Researcher: The target is an ATP-binding protein from Cytophagaceae, with this sequence: MHLILFIGIPGSGKSTFYFQHFFHTHMRVNLDMLRTRNRENRLLEFCFQTQMPLVVDNTNVQLEERKKYIDAAKQHKFKVSGYYFESSLQASLERNAKRTGKQQVSEKGLKAKYYQLQIPEKTEGFDELFYVRVQDNFTFDISPWKDEV

The starting minibinder is: SIEIMNVLKEEFGDFEVMFNDQELLADLGDGIVEFFKKGKLTIESIKKLYKEFREHAKKIAEKEYDEEKTEEILENLEDNFEDAIEQAKEEQ

Predicted complex (target, then binder):
Amino acid sequence: MHLILFIGIPGSGKSTFYFQHFFHTHMRVNLDMLRTRNRENRLLEFCFQTQMPLVVDNTNVQLEERKKYIDAAKQHKFKVSGYYFESSLQASLERNAKRTGKQQVSEKGLKAKYYQLQIPEKTEGFDELFYVRVQDNFTFDISPWKDEV
Amino acid sequence: SIEIMNVLKEEFGDFEVMFNDQELLADLGDGIVEFFKKGKLTIESIKKLYKEFREHAKKIAEKEYDEEKTEEILENLEDNFEDAIEQAKEEQ
Repeated sequence: MHLILFIGIPGSGKSTFYFQHFFHTHMRVNLDMLRTRNRENRLLEFCFQTQMPLVVDNTNVQLEERKKYIDAAKQHKFKVSGYYFESSLQASLERNAKRTGKQQVSEKGLKAKYYQLQIPEKTEGFDELFYVRVQDNFTFDISPWKDEV
Repeated sequence: SIEIMNVLKEEFGDFEVMFNDQELLADLGDGIVEFFKKGKLTIESIKKLYKEFREHAKKIAEKEYDEEKTEEILENLEDNFEDAIEQAKEEQ
């Protein structure tokens, strides 16, 4: 089974990308929806025990956050693919300012995520790692990770 | 109670940022459960801490956001404290 880990600041296109590519095939694990770590942990456990493919659609900007999901997936013999969403502060601030309701975050909070961002590396335990860039018209450019030694 | 609030403030940064970040609020809930497991909190002290956090969050949110967003922030805070209390009861 497959765990897909999204990595990116608010407004980087994660939820739109989930909806376009994974909505019909993968359980969405998202703290904006679940609200608590206990609910998240119970949903993760359900997915691992029942062999349900999933997407962890959180910001996941720090190594320690990503390590939790990667280690759990490896323990359950899930393949792990990372999708890093290009995190331009200016572009994300502009997209966030256009959001309404529950999906809009504070500018201060968005900047905090931007400055906490630790760029992912394949050595964290990803089986695959992709670079995702939002293009105009709600489209995405997906390329293989270019971290060549 | 005030001392615990100050420790949590140092661990989770600016409260304004925390109250509007669901990932940080969820981490706060976990931190409360860890303090309970270490004997530093009781269920009664967690409930008191919730009331203090809620009043602080309300004042901050009303200054920065409309009524709908303020209510959402307070609901998210409540959910994380209720979840922490429920986990603490399961440990007893």

Modeller: All structures and binding changes here are computed by a model, not measured.

Researcher: What happens when we edit the binder's Asn20 to Ser and Glu72 to Asp?

Modeller: Predicted binding is stronger, so this candidate becomes the reference for further edits. In helix 2, Asn20 only grazes the target, whereas Ser20 hydrogen-bonds to target Ser106. In helix 5, the shorter Asp72 stays against target Lys102 and adds a salt bridge to target Arg35. Binder Tyr65 and Glu68 gain contacts too. Either edit could account for the improvement.

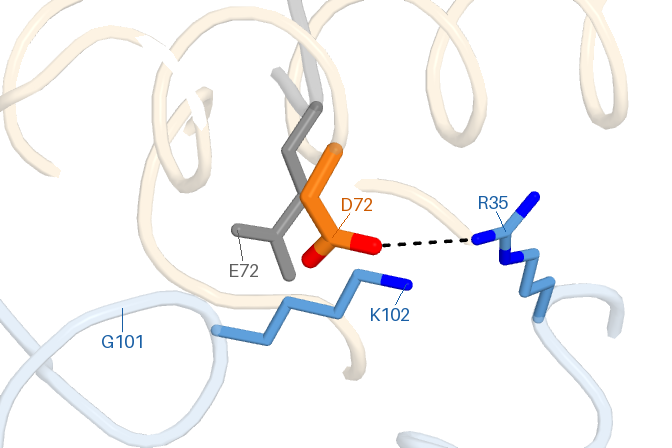
Glu72 to Asp, with the old side chain gray, the new one orange, and target Arg35, Gly101 and Lys102 blue. In every panel, a dashed line is a polar contact in that particular model; the discussion ignores those that don't recur across predictions.

Researcher: What about Asn76 to Glu, in helix 5?

Modeller: That edit is predicted to be harmful, so Asn76 stays. Both side chains lie against target Arg35, but Glu loses the hydrogen bond to it, and binder Glu68 loses contact with target Lys102. Arg35 already has several acidic partners, so another may simply crowd negative charges together.

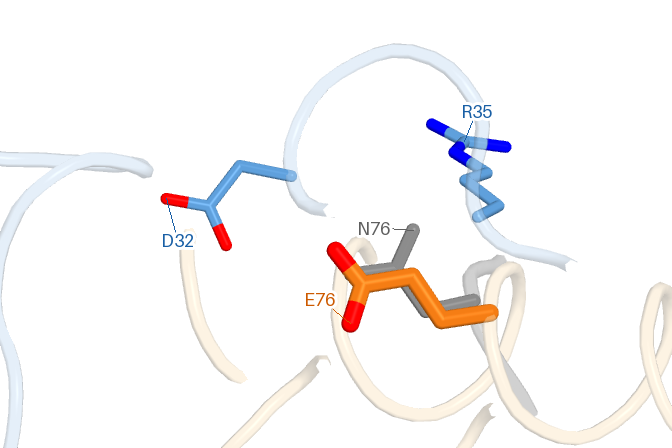
Asn76 to Glu, with target Asp32 and Arg35.

Researcher: And Asp30 to His, in helix 3?

Modeller: Predicted binding is about the same, and the reference stands. His rests against target Arg37 as Asp does, suggesting that this contact needs no negative charge. Some helix 5 contacts disappear without evident cost, including binder Asp79's salt bridge to target Arg39.

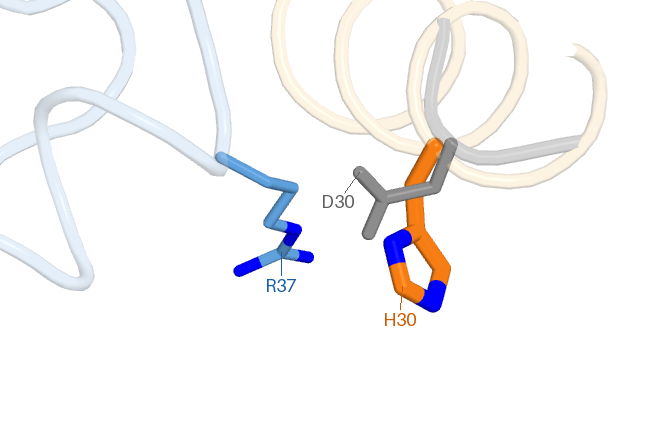
Asp30 to His, with target Arg37.

Researcher: How does Asp30 to Glu fare together with Asp79 to Glu?

Modeller: This candidate is predicted to bind more tightly and becomes the reference. Each acid grows by a methylene but keeps its partners: Glu30 touches target Arg37, and Glu79 in helix 5 forms salt bridges with target Arg35 and Arg39. Binder Asn80 and Asp83 lose interactions with target Thr36. The contacts don't explain the gain or show which edit supplies it.

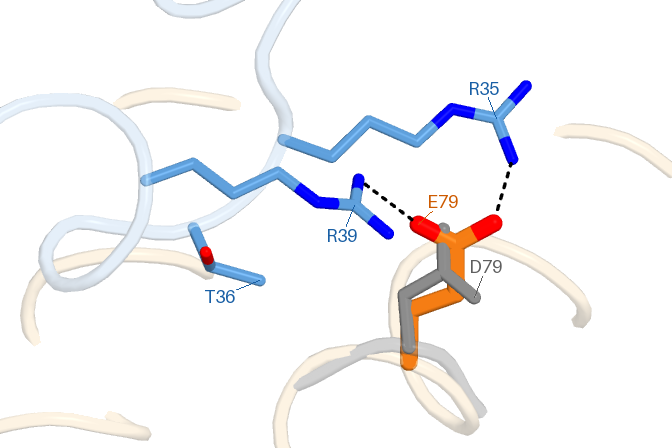
Asp79 to Glu, with target Arg35, Thr36 and Arg39.

Researcher: What does Ala26 to Asn do, in helix 3?

Modeller: Predicted binding is weaker, so we keep Ala26, which nestles against target Leu31, Thr36 and Arg37. Asn hydrogen-bonds to the Leu31 backbone and touches target Arg35, but leaves Thr36 and Arg37. Among other shifts, binder Glu75 loses its salt bridge to Arg35. The spot probably suits a small nonpolar side chain better than a bulkier amide.

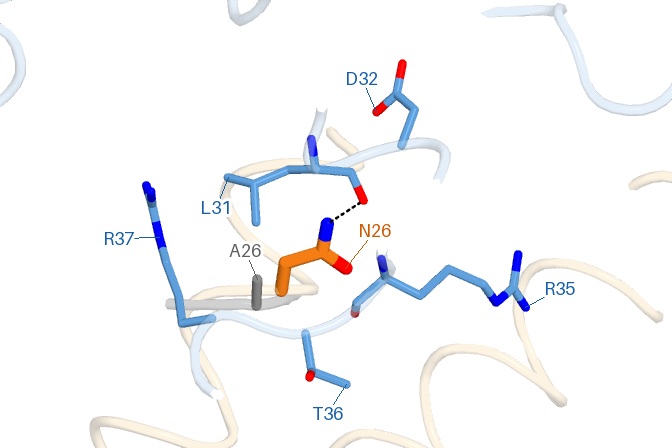
Ala26 to Asn, with target Leu31, Arg35, Thr36 and Arg37.

Researcher: Suppose we edit Asp21 to Gln, in the loop before helix 3.

Modeller: The candidate is predicted to bind more weakly and is set aside. Asp21 forms a salt bridge with target Lys113. Neutral Gln still touches that lysine and hydrogen-bonds to the backbone of target Gly109, while binder Glu16 pairs with target Lys108. Those additions apparently cannot replace the lost charge pair.

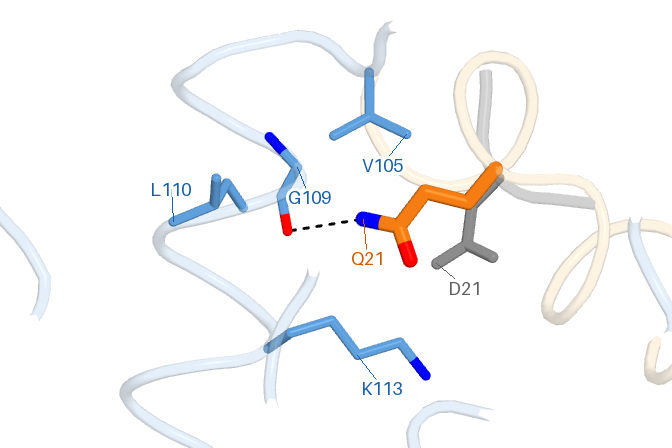
Asp21 to Gln, with target Gly109 and Lys113.

Researcher: What about Asp27 to Arg with the binder's Tyr65 to Glu?

Modeller: Predicted binding is far weaker, and neither edit is kept. In helix 3, Arg27 trades the salt bridge with target Arg37 for one with target Glu65, plus a hydrogen bond to target Gln62. Binder Ala26 also loses some packing. In the binder's loop, replacing Tyr65 removes its contact with target Gln104 and its hydrogen bond to the backbone of target Ser106. The losses seem to outweigh the new pairings, but either edit could be responsible.

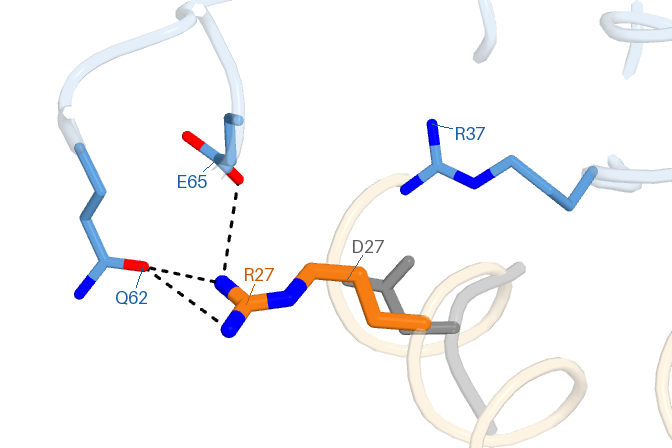
Asp27 to Arg, with target Arg37, Gln62 and Glu65.

Researcher: And Asp14 to Asn with Glu68 to Lys?

Modeller: The pair is predicted to be harmful, so the reference holds. Loop residue Asp14 has a salt bridge to target Lys108, which Asn only brushes. In helix 5, Glu68 lies against target Gly101, while Lys finds no lasting partner. Although binder Glu16 picks up Lys108, making the binder less negative may be costly beside this lysine-rich stretch of the target.

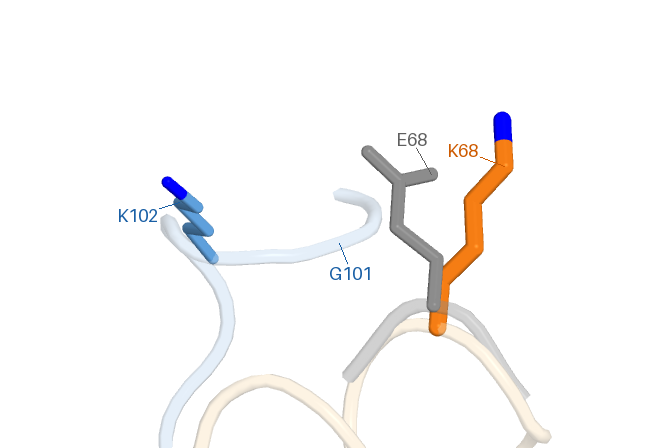
Glu68 to Lys, with target Gly101 and Lys102.

Researcher: How about Glu11 to Lys with Val17 to Ile?

Modeller: This combination is predicted to be harmless, but brings no gain and isn't carried forward. Position 11, in helix 1, has no persistent target contact with either charge. In helix 2, Ile17 meets target Lys108 and Gly109 just as Val does, so there seems to be room for the extra carbon.

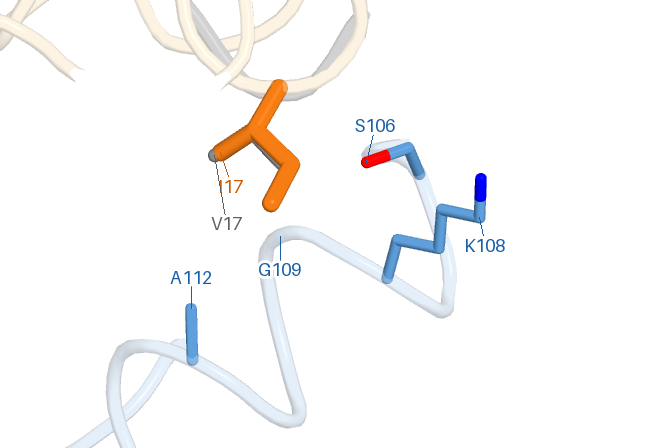
Val17 to Ile, with target Lys108 and Gly109.

Researcher: What comes of Glu16 to Gln and Asp27 to Glu?

Modeller: Predicted binding is weaker, and both edits are dropped. Position 16, in helix 2, only skims target Lys108 either way. Glu27 keeps the negative charge but loses the salt bridge to target Arg37. That suggests side-chain length matters at 27, though the edit isn't isolated here.

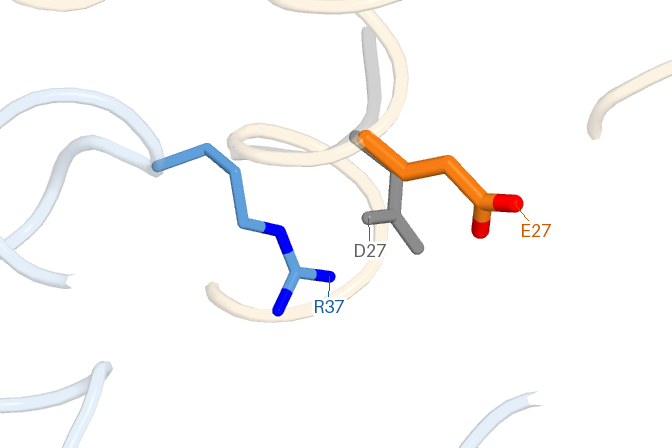
Asp27 to Glu, with target Arg37.

Researcher: And Gln22 to Ser, at the start of helix 3?

Modeller: The edit is predicted to be helpful and joins the reference. Gln lies against target Asp32 and Arg35, hydrogen-bonding to the Arg35 backbone. Ser gives up Arg35 and hydrogen-bonds to Asp32, whose carboxylate may be well placed for a short hydroxyl side chain. Elsewhere, binder Asp66 gains a hydrogen bond to the backbone of target Gly101, and binder Asp27 is no longer close to the like charge of target Glu65.

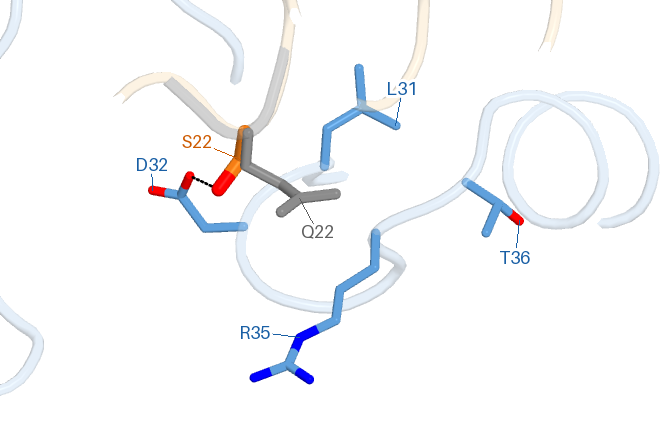
Gln22 to Ser, with target Asp32 and Arg35.

Researcher: What about its neighbour, Glu23 to His?

Modeller: That candidate is predicted to bind far more weakly, so Glu23 stays. Glu hydrogen-bonds to the backbone and side chain of target Thr59 and forms a salt bridge with target Lys113. His retains only the packing against target Leu31 and Asn58. Losing the carboxylate's polar network probably explains the large drop.

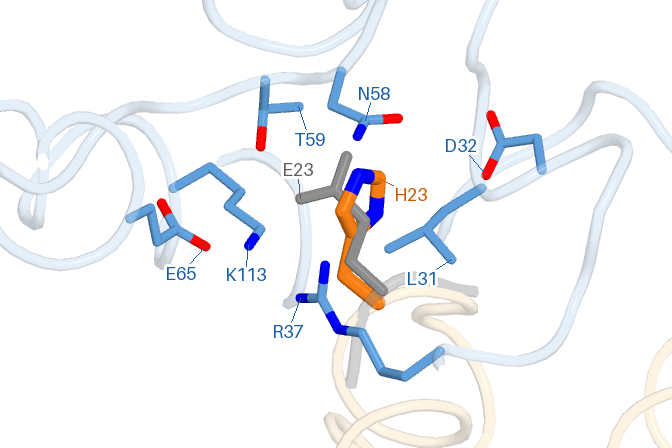
Glu23 to His, with target Leu31, Asn58, Thr59 and Lys113.

Researcher: How does Asp83 to Ser do, in helix 5?

Modeller: Predicted binding is essentially unchanged, and the reference keeps Asp83. Ser still touches target Thr36 but loses the packing and hydrogen bond with target Asn38, while binder Asn80 gains contact with Thr36. The bond to Asn38 may contribute little, or its loss may be offset.

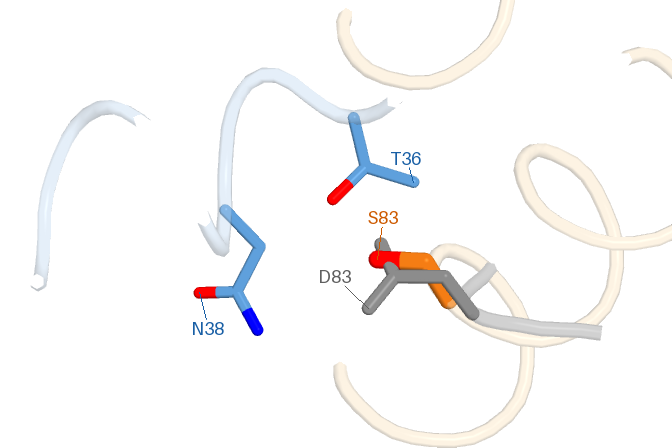
Asp83 to Ser, with target Thr36 and Asn38.

Researcher: Suppose we combine Asp27 to Glu with Asp72 to Glu.

Modeller: Together they are predicted to be harmful, so both aspartates remain. Glu27 loses hold of target Arg37. Glu72 still touches target Lys102 but loses the salt bridge to target Arg35. The charges are unchanged, so carboxylate placement is the likely issue, though each edit's share is unknown.

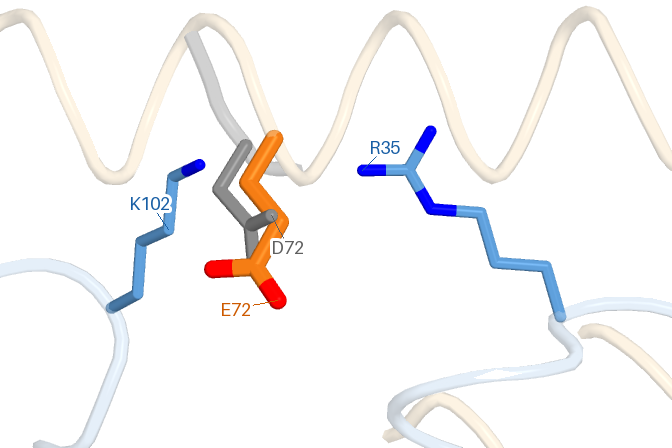
Asp72 to Glu, with target Arg35 and Lys102.

Researcher: Binder Glu23 sits near the like charge of target Glu65. What does Glu23 to Arg do?

Modeller: Predicted binding is far weaker, and the reference stands. Arg does pair with target Glu65, but it loses the hydrogen bonds to target Thr59 and brings positive charge near target Arg37 and its former partner, Lys113. As with His, the carboxylate's network appears to be worth much more than relief from a nearby repulsion.

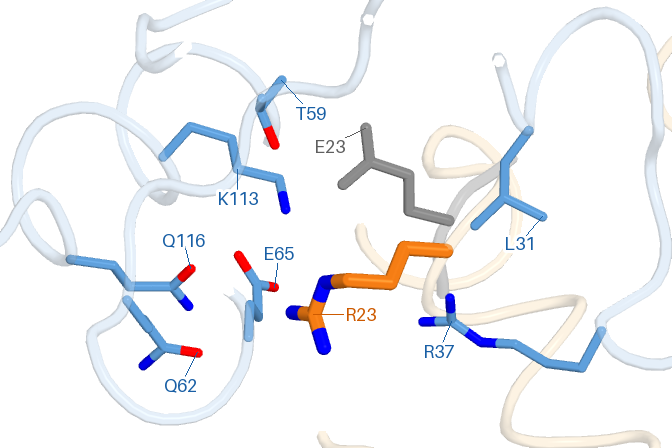
Glu23 to Arg, with target Arg37, Thr59, Glu65 and Lys113.

Researcher: And Glu75 to Gln with Asn76 to Leu, in helix 5?

Modeller: This candidate is predicted to bind more weakly and isn't kept. Glu75's salt bridge to target Arg35 fades to a glancing contact with Gln, while Leu76 rests against Arg35 as Asn does. Binder Ser22, Tyr65 and Asp66 also lose contacts. The missing charge pair is a plausible cause, but replacing Asn76 may contribute, as the earlier Glu edit there suggests.

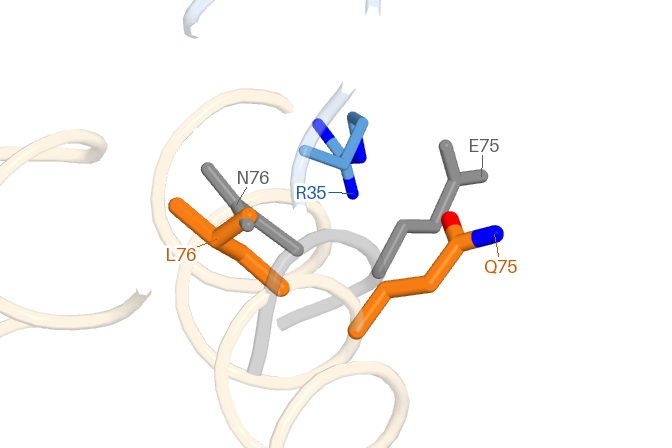
Asn76 to Leu and Glu75 to Gln, with target Arg35.

Researcher: Which candidate is best overall?

Modeller: The one carrying Asn20 to Ser, Gln22 to Ser, Asp30 to Glu, Glu72 to Asp and Asp79 to Glu. Its predicted binding is far stronger than the starting design's, and its interface is modelled with confidence. Its sequence is: SIEIMNVLKEEFGDFEVMFSDSELLADLGEGIVEFFKKGKLTIESIKKLYKEFREHAKKIAEKEYDEEKTEDILENLEENFEDAIEQAKEEQ

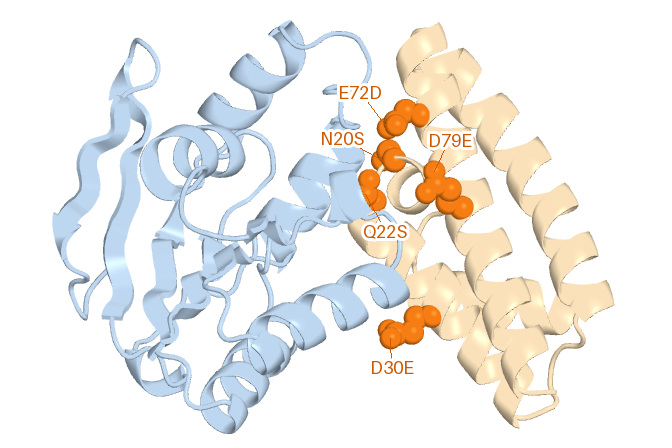
The final complex, with the target pale blue, the binder pale orange, and side chains that differ from the start as orange spheres.

Researcher: So what does this target want from a binder?

Modeller: The predictions favor well-placed acids facing its arginines and lysines. The clearest cases are binder Glu23, engaging target Thr59 and Lys113, and binder Asp21, also pairing with Lys113. Evidence from paired edits supports Asp14 at target Lys108, Asp27 at target Arg37, and Asp72, Glu75 and Glu79 around target Arg35.

Among those acids, they favor small side chains: Ala26 against target Leu31, Thr36 and Arg37, and Ser22 bonding to target Asp32. They also prefer Asn76 beside Arg35 and, less certainly, Ser20 and Tyr65 at target Ser106. Binder positions 11, 17, 30 and 83 appear more tolerant.

They disfavor neutralizing or reversing the key acids, enlarging Ala26 to Asn, adding an acid at 76, and probably lengthening Asp27 or Asp72. A complementary charge seems to help most when the side chain's length puts it where its partner can meet it.